Researcher: The target is Rpo5, a subunit of the DNA-directed RNA polymerase of Pyrobaculum aerophilum, and the binder is a 125-residue nanobody.

Target sequence: MSRISLGVKEVTVIPREEAKELLKRMKLRPWQLPWIRASDPLAQKAGAKPGDVLKIVRESPTAGEAVVYRLVVPG

Starting nanobody: QVQLQESGGGLVQPGGSLRLSCAASGFPVFFAIMGWFRQAPGKEREFVAASRAIRGTTNYADSVKGRFTISTDNAKNTVYLQMNSLNSGDTAVYYCAATDNLFEAGLKEEDYDYWGQGTQVTVSS

This is the structural model for those sequences.
Amino acid sequence: MSRISLGVKEVTVIPREEAKELLKRMKLRPWQLPWIRASDPLAQKAGAKPGDVLKIVRESPTAGEAVVYRLVVPG
Amino acid sequence: QVQLQESGGGLVQPGGSLRLSCAASGFPVFFAIMGWFRQAPGKEREFVAASRAIRGTTNYADSVKGRFTISTDNAKNTVYLQMNSLNSGDTAVYYCAATDNLFEAGLKEEDYDYWGQGTQVTVSS
Repeated sequence: MSRISLGVKEVTVIPREEAKELLKRMKLRPWQLPWIRASDPLAQKAGAKPGDVLKIVRESPTAGEAVVYRLVVPG
Repeated sequence: QVQLQESGGGLVQPGGSLRLSCAASGFPVFFAIMGWFRQAPGKEREFVAASRAIRGTTNYADSVKGRFTISTDNAKNTVYLQMNSLNSGDTAVYYCAATDNLFEAGLKEEDYDYWGQGTQVTVSS
């Protein structure tokens, strides 16, 4: 049974080649992604550094899983 | 839309200092790799320095290491090249370059998408 407010299942830094293709497919520049600070516990758990793209997999009551991407920024 | 404008070039005596500026528009320098290149008469354009502000990292060509410093002012969306201890080998047209492809190394000319028109630096005895 998923926990709604604590439903993060996985957090990883995606490979540079994958991040590049993701942004190209989405037609986004890096600053147009939602941000997450390097000091955020999720970013730290993944070993993320500023400039990395973080993949966050959350449990979803309706879809099973939801995937979101965030640009890691300083702070 | 993306524009880079260099300034601050000029004539300087050996051992002198000069600060180049590159004002950027159309993208935030914080989310870009910013570079400086130079081309002396009769030579290929060569890498001088690069800054990846989001990561806080810089790279320098060996010939300028310890003498030149690249920096950014995010509020002015401007990149600087502080050049100290100049010698005749530093005489060149200096170009500002940019890419928002944060996954490039930023050490080669082909890594950059946008270029300024250049500013002349002349070191004379």

What is the site like?

Modeller: It combines the target's basic Arg16, Lys20 and Arg29 with nonpolar residues such as Pro30, Trp31, Trp35 and Leu71. Numbering runs sequentially along each chain, with no antibody scheme. Every structure and binding outcome here is computed, not measured.

Researcher: The binder's Phe31, in CDR1, rests against target Trp31, Trp35 and Leu71, and its Ile54, in CDR2, against Pro50, Gly51 and Leu71. Does Phe31→Val with Ile54→Leu hurt binding?

Modeller: Yes, it is predicted to hurt, so the starting sequence remains the working design. The mutant has no reliable pose from which to read contacts. Valine may be too small to replace the ring, but the two effects aren't separated.

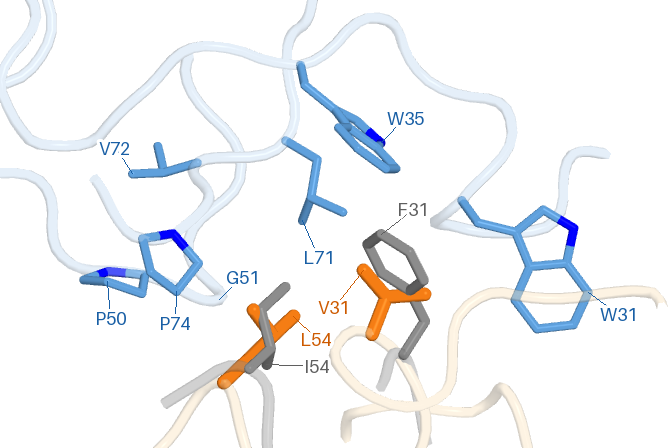
Phe31→Val and Ile54→Leu near target Trp31, Trp35, Pro50 and Leu71, with old side chains gray, new ones orange and target residues blue. Only one of the repeated predictions is pictured each time, with dashes for its possible hydrogen bonds; the text goes by what most predictions agree on, which may be fewer bonds.

Researcher: Binder Pro28 touches target Trp31, as does Asp100 in CDR3, which also forms a salt bridge with target Arg29. Before I order Pro28→Ile with Asp100→Phe, does the pair hurt binding?

Modeller: Yes, predicted binding suffers, and the pair is dropped. The nanobody's placement is uncertain. Losing proline's rigidity might unsettle CDR1, though either substitution could contribute.

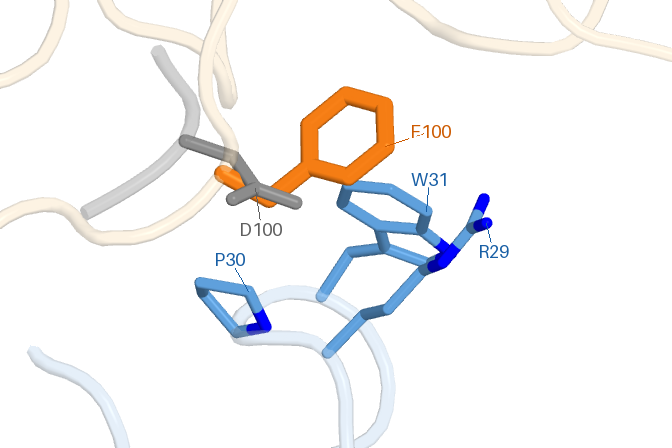
Asp100→Phe beside target Arg29, Pro30 and Trp31.

Researcher: Is binding lower or higher after Asp100→Phe alone, replacing that same partner of target Arg29 and Trp31?

Modeller: Neither; it is predicted to be essentially the same, and the working design stands. The ring touches both residues without the salt bridge, and binder Ile54 loses target Pro50. Added packing may offset the lost charge pair. This points to Pro28→Ile as the previous mutant's likely problem.

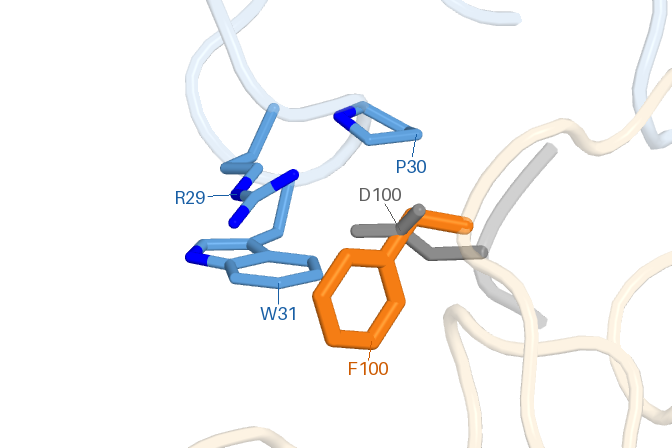
Asp100→Phe with target Arg29, Pro30 and Trp31.

Researcher: Binder Phe27 lies against target Trp31, and binder Phe31 against Trp31, Trp35 and Leu71. Is Phe27→Arg with Phe31→Tyr expected to increase affinity?

Modeller: No, a large decrease is expected, and neither is kept. No dependable pose emerges. A charge and a hydroxyl may be costly to bury on this nonpolar patch, but I can't divide the blame.

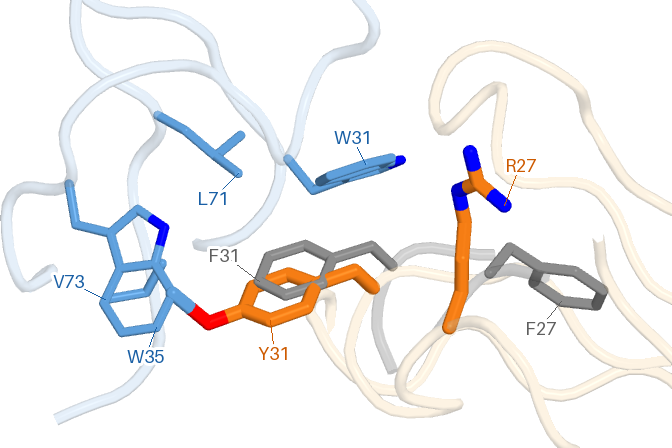
Phe27→Arg and Phe31→Tyr near target Trp31, Trp35, Leu71 and Val73.

Researcher: I'm thinking about Asp100→Phe with Asn101→Asp. The binder's Asp100 meets target Arg29 and Trp31, and its Asn101 touches target Lys20. Worth it?

Modeller: Probably, yes. A gain is predicted, and this becomes the working design. Phe100 covers the same two residues, while Asp101 forms salt bridges with target Arg16 and Lys20. Binder Glu104 switches its bridge from Lys20 to Arg16, and binder Phe103 loses Lys20. Since Phe100 alone is neutral, Asp101 appears to make the difference, at least alongside it, plausibly by matching the basic patch.

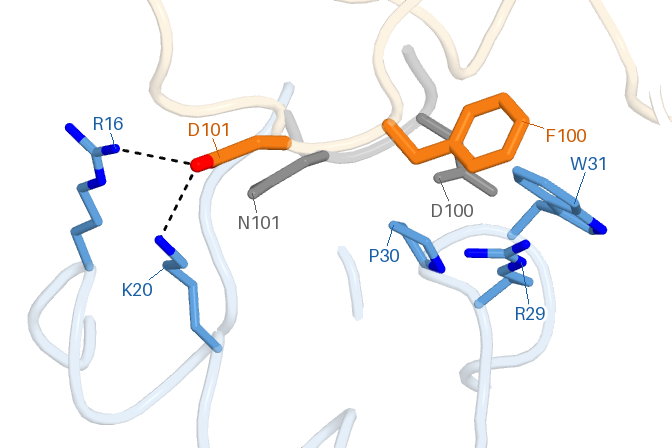
Asp100→Phe and Asn101→Asp with target Arg16, Lys20, Arg29 and Trp31.

Researcher: If we introduce Phe27→Tyr, where the binder's ring meets target Trp31, should we expect improvement?

Modeller: No, expect a decline, so Phe27 stays. Tyrosine still touches Trp31. Elsewhere, binder Phe103 regains target Lys20 and binder Asp101 loses its bridge to Arg16. The hydroxyl may fit poorly, but the local contacts don't explain the drop.

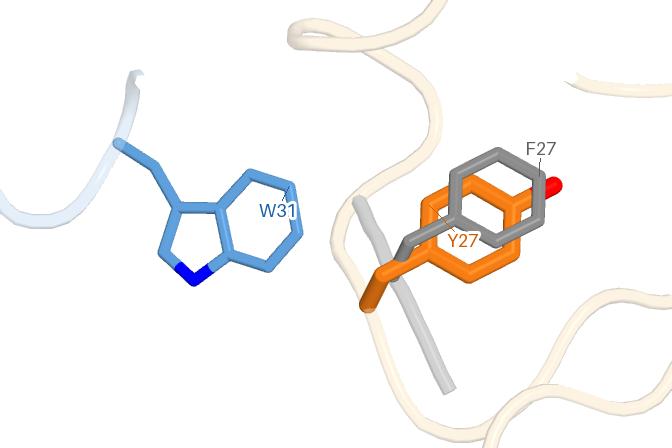
Phe27→Tyr beside target Trp31.

Researcher: Binder Ile54 sits against target Pro50, Gly51 and Leu71, and binder Leu102 against target Pro30. Does Ile54→Leu with Leu102→Ile hurt binding?

Modeller: No, it is predicted to help, and both join the working design. Leu54 touches target Gly51, Leu71 and Val73, while Ile102 keeps Pro30. Binder Arg55 trades a salt bridge with target Asp52 for a hydrogen bond to the Gly51 backbone. Binder Asp101 and Glu104 lose their bridges to target Arg16, while Glu104 and Phe103 regain Lys20. Different branching may improve the fit, though neither substitution can be credited alone.

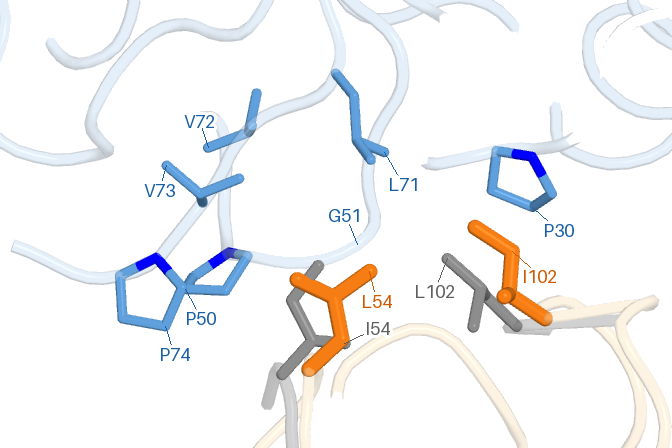
Ile54→Leu and Leu102→Ile among target Pro30, Gly51, Leu71 and Val73.

Researcher: Binder Leu54 now meets target Gly51, Leu71 and Val73. Binder Phe103 lies along target Arg16, Ala19 and Lys20, with a backbone hydrogen bond to Arg16. Before I order Leu54→Thr with Phe103→Trp, do they hurt?

Modeller: Yes, predicted binding suffers badly, and both are discarded. Thr54 keeps only Leu71, and binder Arg55 loses Gly51. Trp103 reaches further, adding target Leu23, Val53 and a hydrogen bond to the Gly51 backbone, so new contacts don't guarantee a gain. Threonine may offer too little nonpolar surface, or the bulky indole may displace its neighbours.

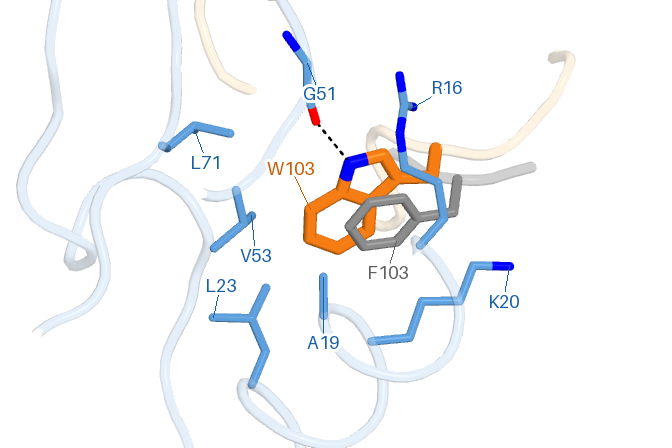
Phe103→Trp among target Arg16, Ala19, Lys20, Leu23, Gly51 and Val53.

Researcher: The binder's Arg52, in CDR2, has no lasting target contact in the working design. Is binding lower or higher after Arg52→Leu?

Modeller: Higher in the prediction, so Leu52 is carried forward. It has no lasting contact either, leaving the cause unclear. In the starting design Arg52 lies near target Arg16, so removing its charge may ease repulsion.

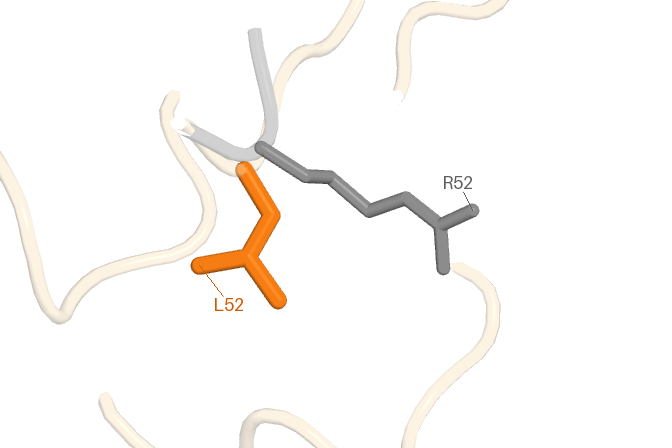
Arg52→Leu, with no target residue close enough to be drawn.

Researcher: Binder Ala105 and Lys108, in CDR3, make no consistent contact with the target. Is Ala105→Ser with Lys108→Arg expected to increase affinity?

Modeller: No, little change is expected, and the working design stands. Neither new residue engages the target, which probably explains it. Binder Arg55 loses its hydrogen bond to target Gly51 at no evident cost.

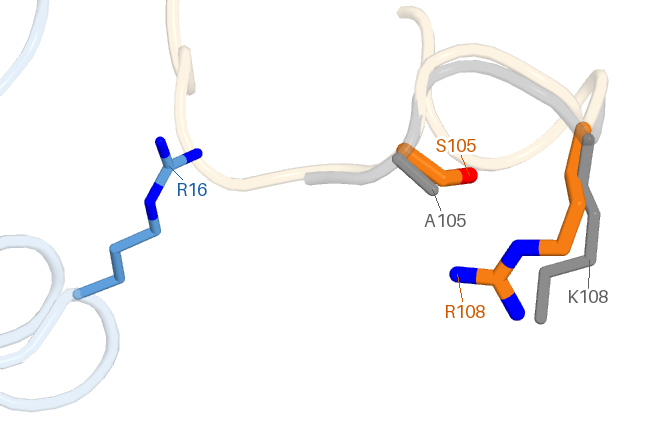
Ala105→Ser and Lys108→Arg, shown with target Arg16.

Researcher: What about Pro28→Val, where the binder's proline leans on target Trp31? Worth it?

Modeller: Probably not; binding is predicted to fall, so Pro28 stays. Valine makes no sustained contact, and binder Phe27 loses Trp31 too. Proline likely shapes the loop so that both reach it, consistent with the decline in the mutant carrying Ile28.

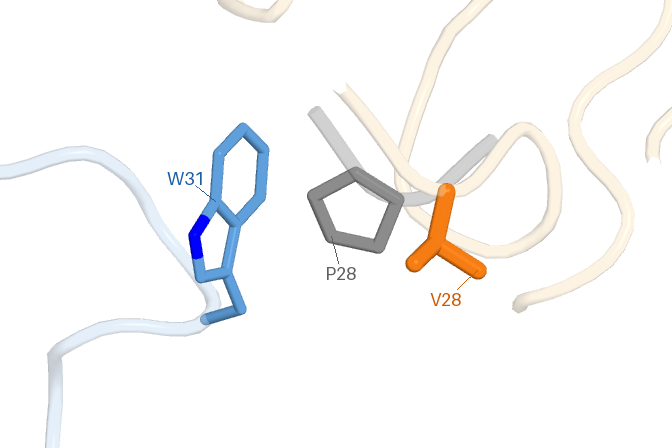
Pro28→Val beside target Trp31.

Researcher: Binder Leu54 touches target Gly51, Leu71 and Val73, and binder Phe100 covers Arg29 and Trp31. If we introduce the reversions Leu54→Ile and Phe100→Asp, should we expect improvement?

Modeller: No, expect a steep decline; neither is adopted. Ile54 misses Val73, while Asp100 keeps both partners, adds target Pro30 and restores the Arg29 salt bridge. Lost nonpolar packing may be responsible. Aspartate and phenylalanine are about equal at 100 in the starting design, so either position 54 matters more or the surroundings now change that balance, perhaps through the adjacent Asp101.

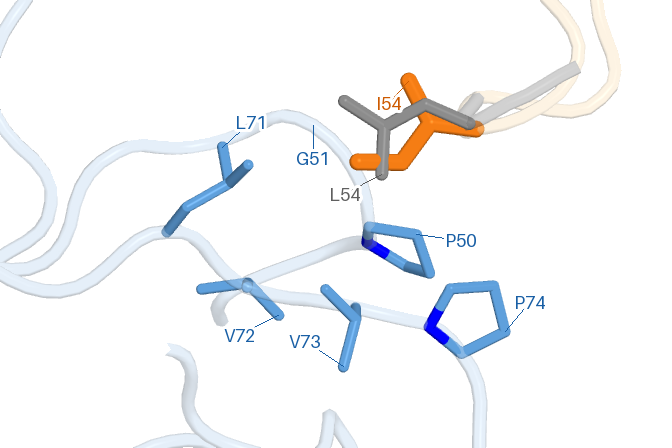
Leu54→Ile near target Pro50, Gly51, Leu71 and Val73.

Researcher: Does Lys108→Arg alone hurt binding? That binder lysine has no regular partner on the target.

Modeller: No, predicted binding is essentially unchanged, and Lys108 stays. Arginine finds no partner either and keeps the charge, so the target probably sees little difference.

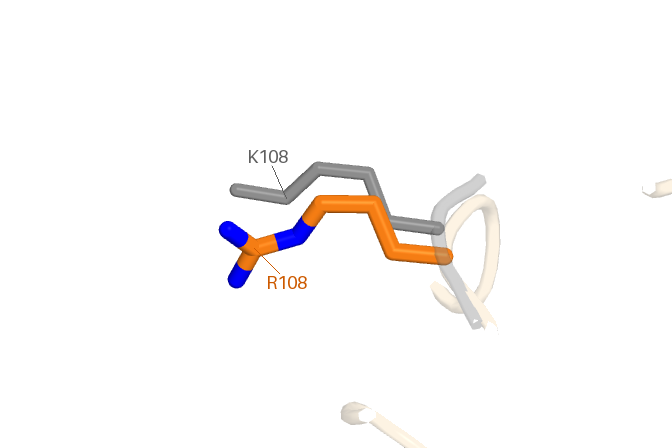
Lys108→Arg, with no target residue near enough to show.

Researcher: And before I order Ala105→Ser alone, at another binder position without a stable contact, does it hurt?

Modeller: No, it's predicted to be essentially neutral, and it isn't kept. Serine doesn't engage the target. The hydrogen bond from binder Arg55 to target Gly51 again disappears, suggesting that it contributes little.

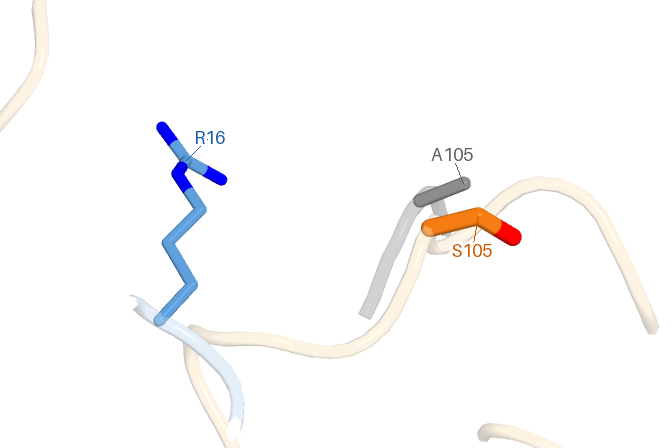
Ala105→Ser, shown with target Arg16.

Researcher: Is binding lower or higher after Phe27→Thr, which replaces a binder ring lying against target Trp31?

Modeller: Lower, by prediction, so the working design keeps Phe27. Threonine only grazes Trp31. With tyrosine also unfavorable, the position seems to prefer a side chain that is both large and nonpolar.

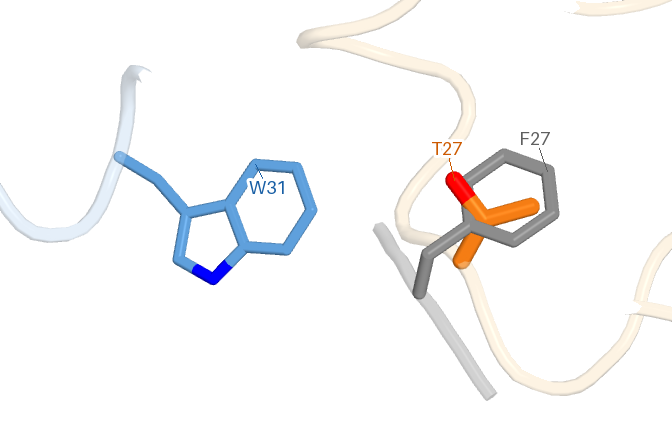
Phe27→Thr beside target Trp31.

Researcher: Binder Phe31 meets target Trp31, Trp35 and Leu71, and binder Phe100 meets Arg29 and Trp31. Is Phe31→Gln with Phe100→Gln expected to increase affinity?

Modeller: No, a large decrease is expected, and both rings stay. Gln31 touches Trp31 and makes a backbone hydrogen bond to it, but loses Trp35 and Leu71. Gln100 merely brushes target Pro30 and Trp31. Binder Phe27 and Pro28 come off Trp31, and binder Leu54 shifts away from Leu71. Together, the flexible polar side chains seem unable to support the nonpolar cluster.

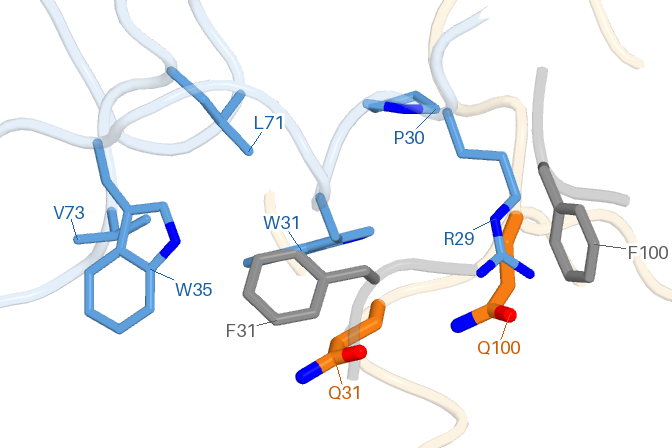
Phe31→Gln and Phe100→Gln among target Arg29, Pro30, Trp31, Trp35 and Leu71.

Researcher: Which design comes out best overall?

Modeller: The one carrying Arg52→Leu, Ile54→Leu, Asp100→Phe, Asn101→Asp and Leu102→Ile. It is predicted to bind far better than the start, with a confidently modelled interface.

Its sequence: QVQLQESGGGLVQPGGSLRLSCAASGFPVFFAIMGWFRQAPGKEREFVAASLALRGTTNYADSVKGRFTISTDNAKNTVYLQMNSLNSGDTAVYYCAATFDIFEAGLKEEDYDYWGQGTQVTVSS

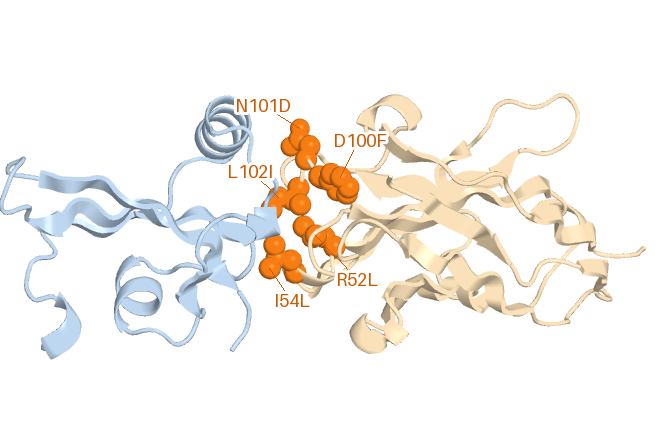
The whole final complex, with the target pale blue, the binder pale orange and side chains that differ from the start as orange spheres.

Researcher: So what does this target want from a binder?

Modeller: The predictions favor a nonpolar cluster around target Trp31, made by binder Phe27, Pro28, Phe31 and Phe100, with Phe31 also reaching Trp35 and Leu71. The evidence is cleanest at 27 and 28, since 31 changes only in pairs and Phe100 alone is neutral. They also favor the aliphatic pair Leu54 and Ile102, the first against target Leu71 and Val73 and the second against Pro30.

At the target's basic helix, they favor acidic Asp101, in a design where Glu104 also pairs with target Lys20 and Phe103 lies along the helix. Leucine is preferred to arginine at binder position 52, even without direct contact.

They argue against replacing the binder's Pro28, putting small or polar side chains in place of Phe27 or Phe31, and combining Thr54 with Trp103 or Ile54 with Asp100. Conservative substitutions at 105 and 108 offer no predicted gain.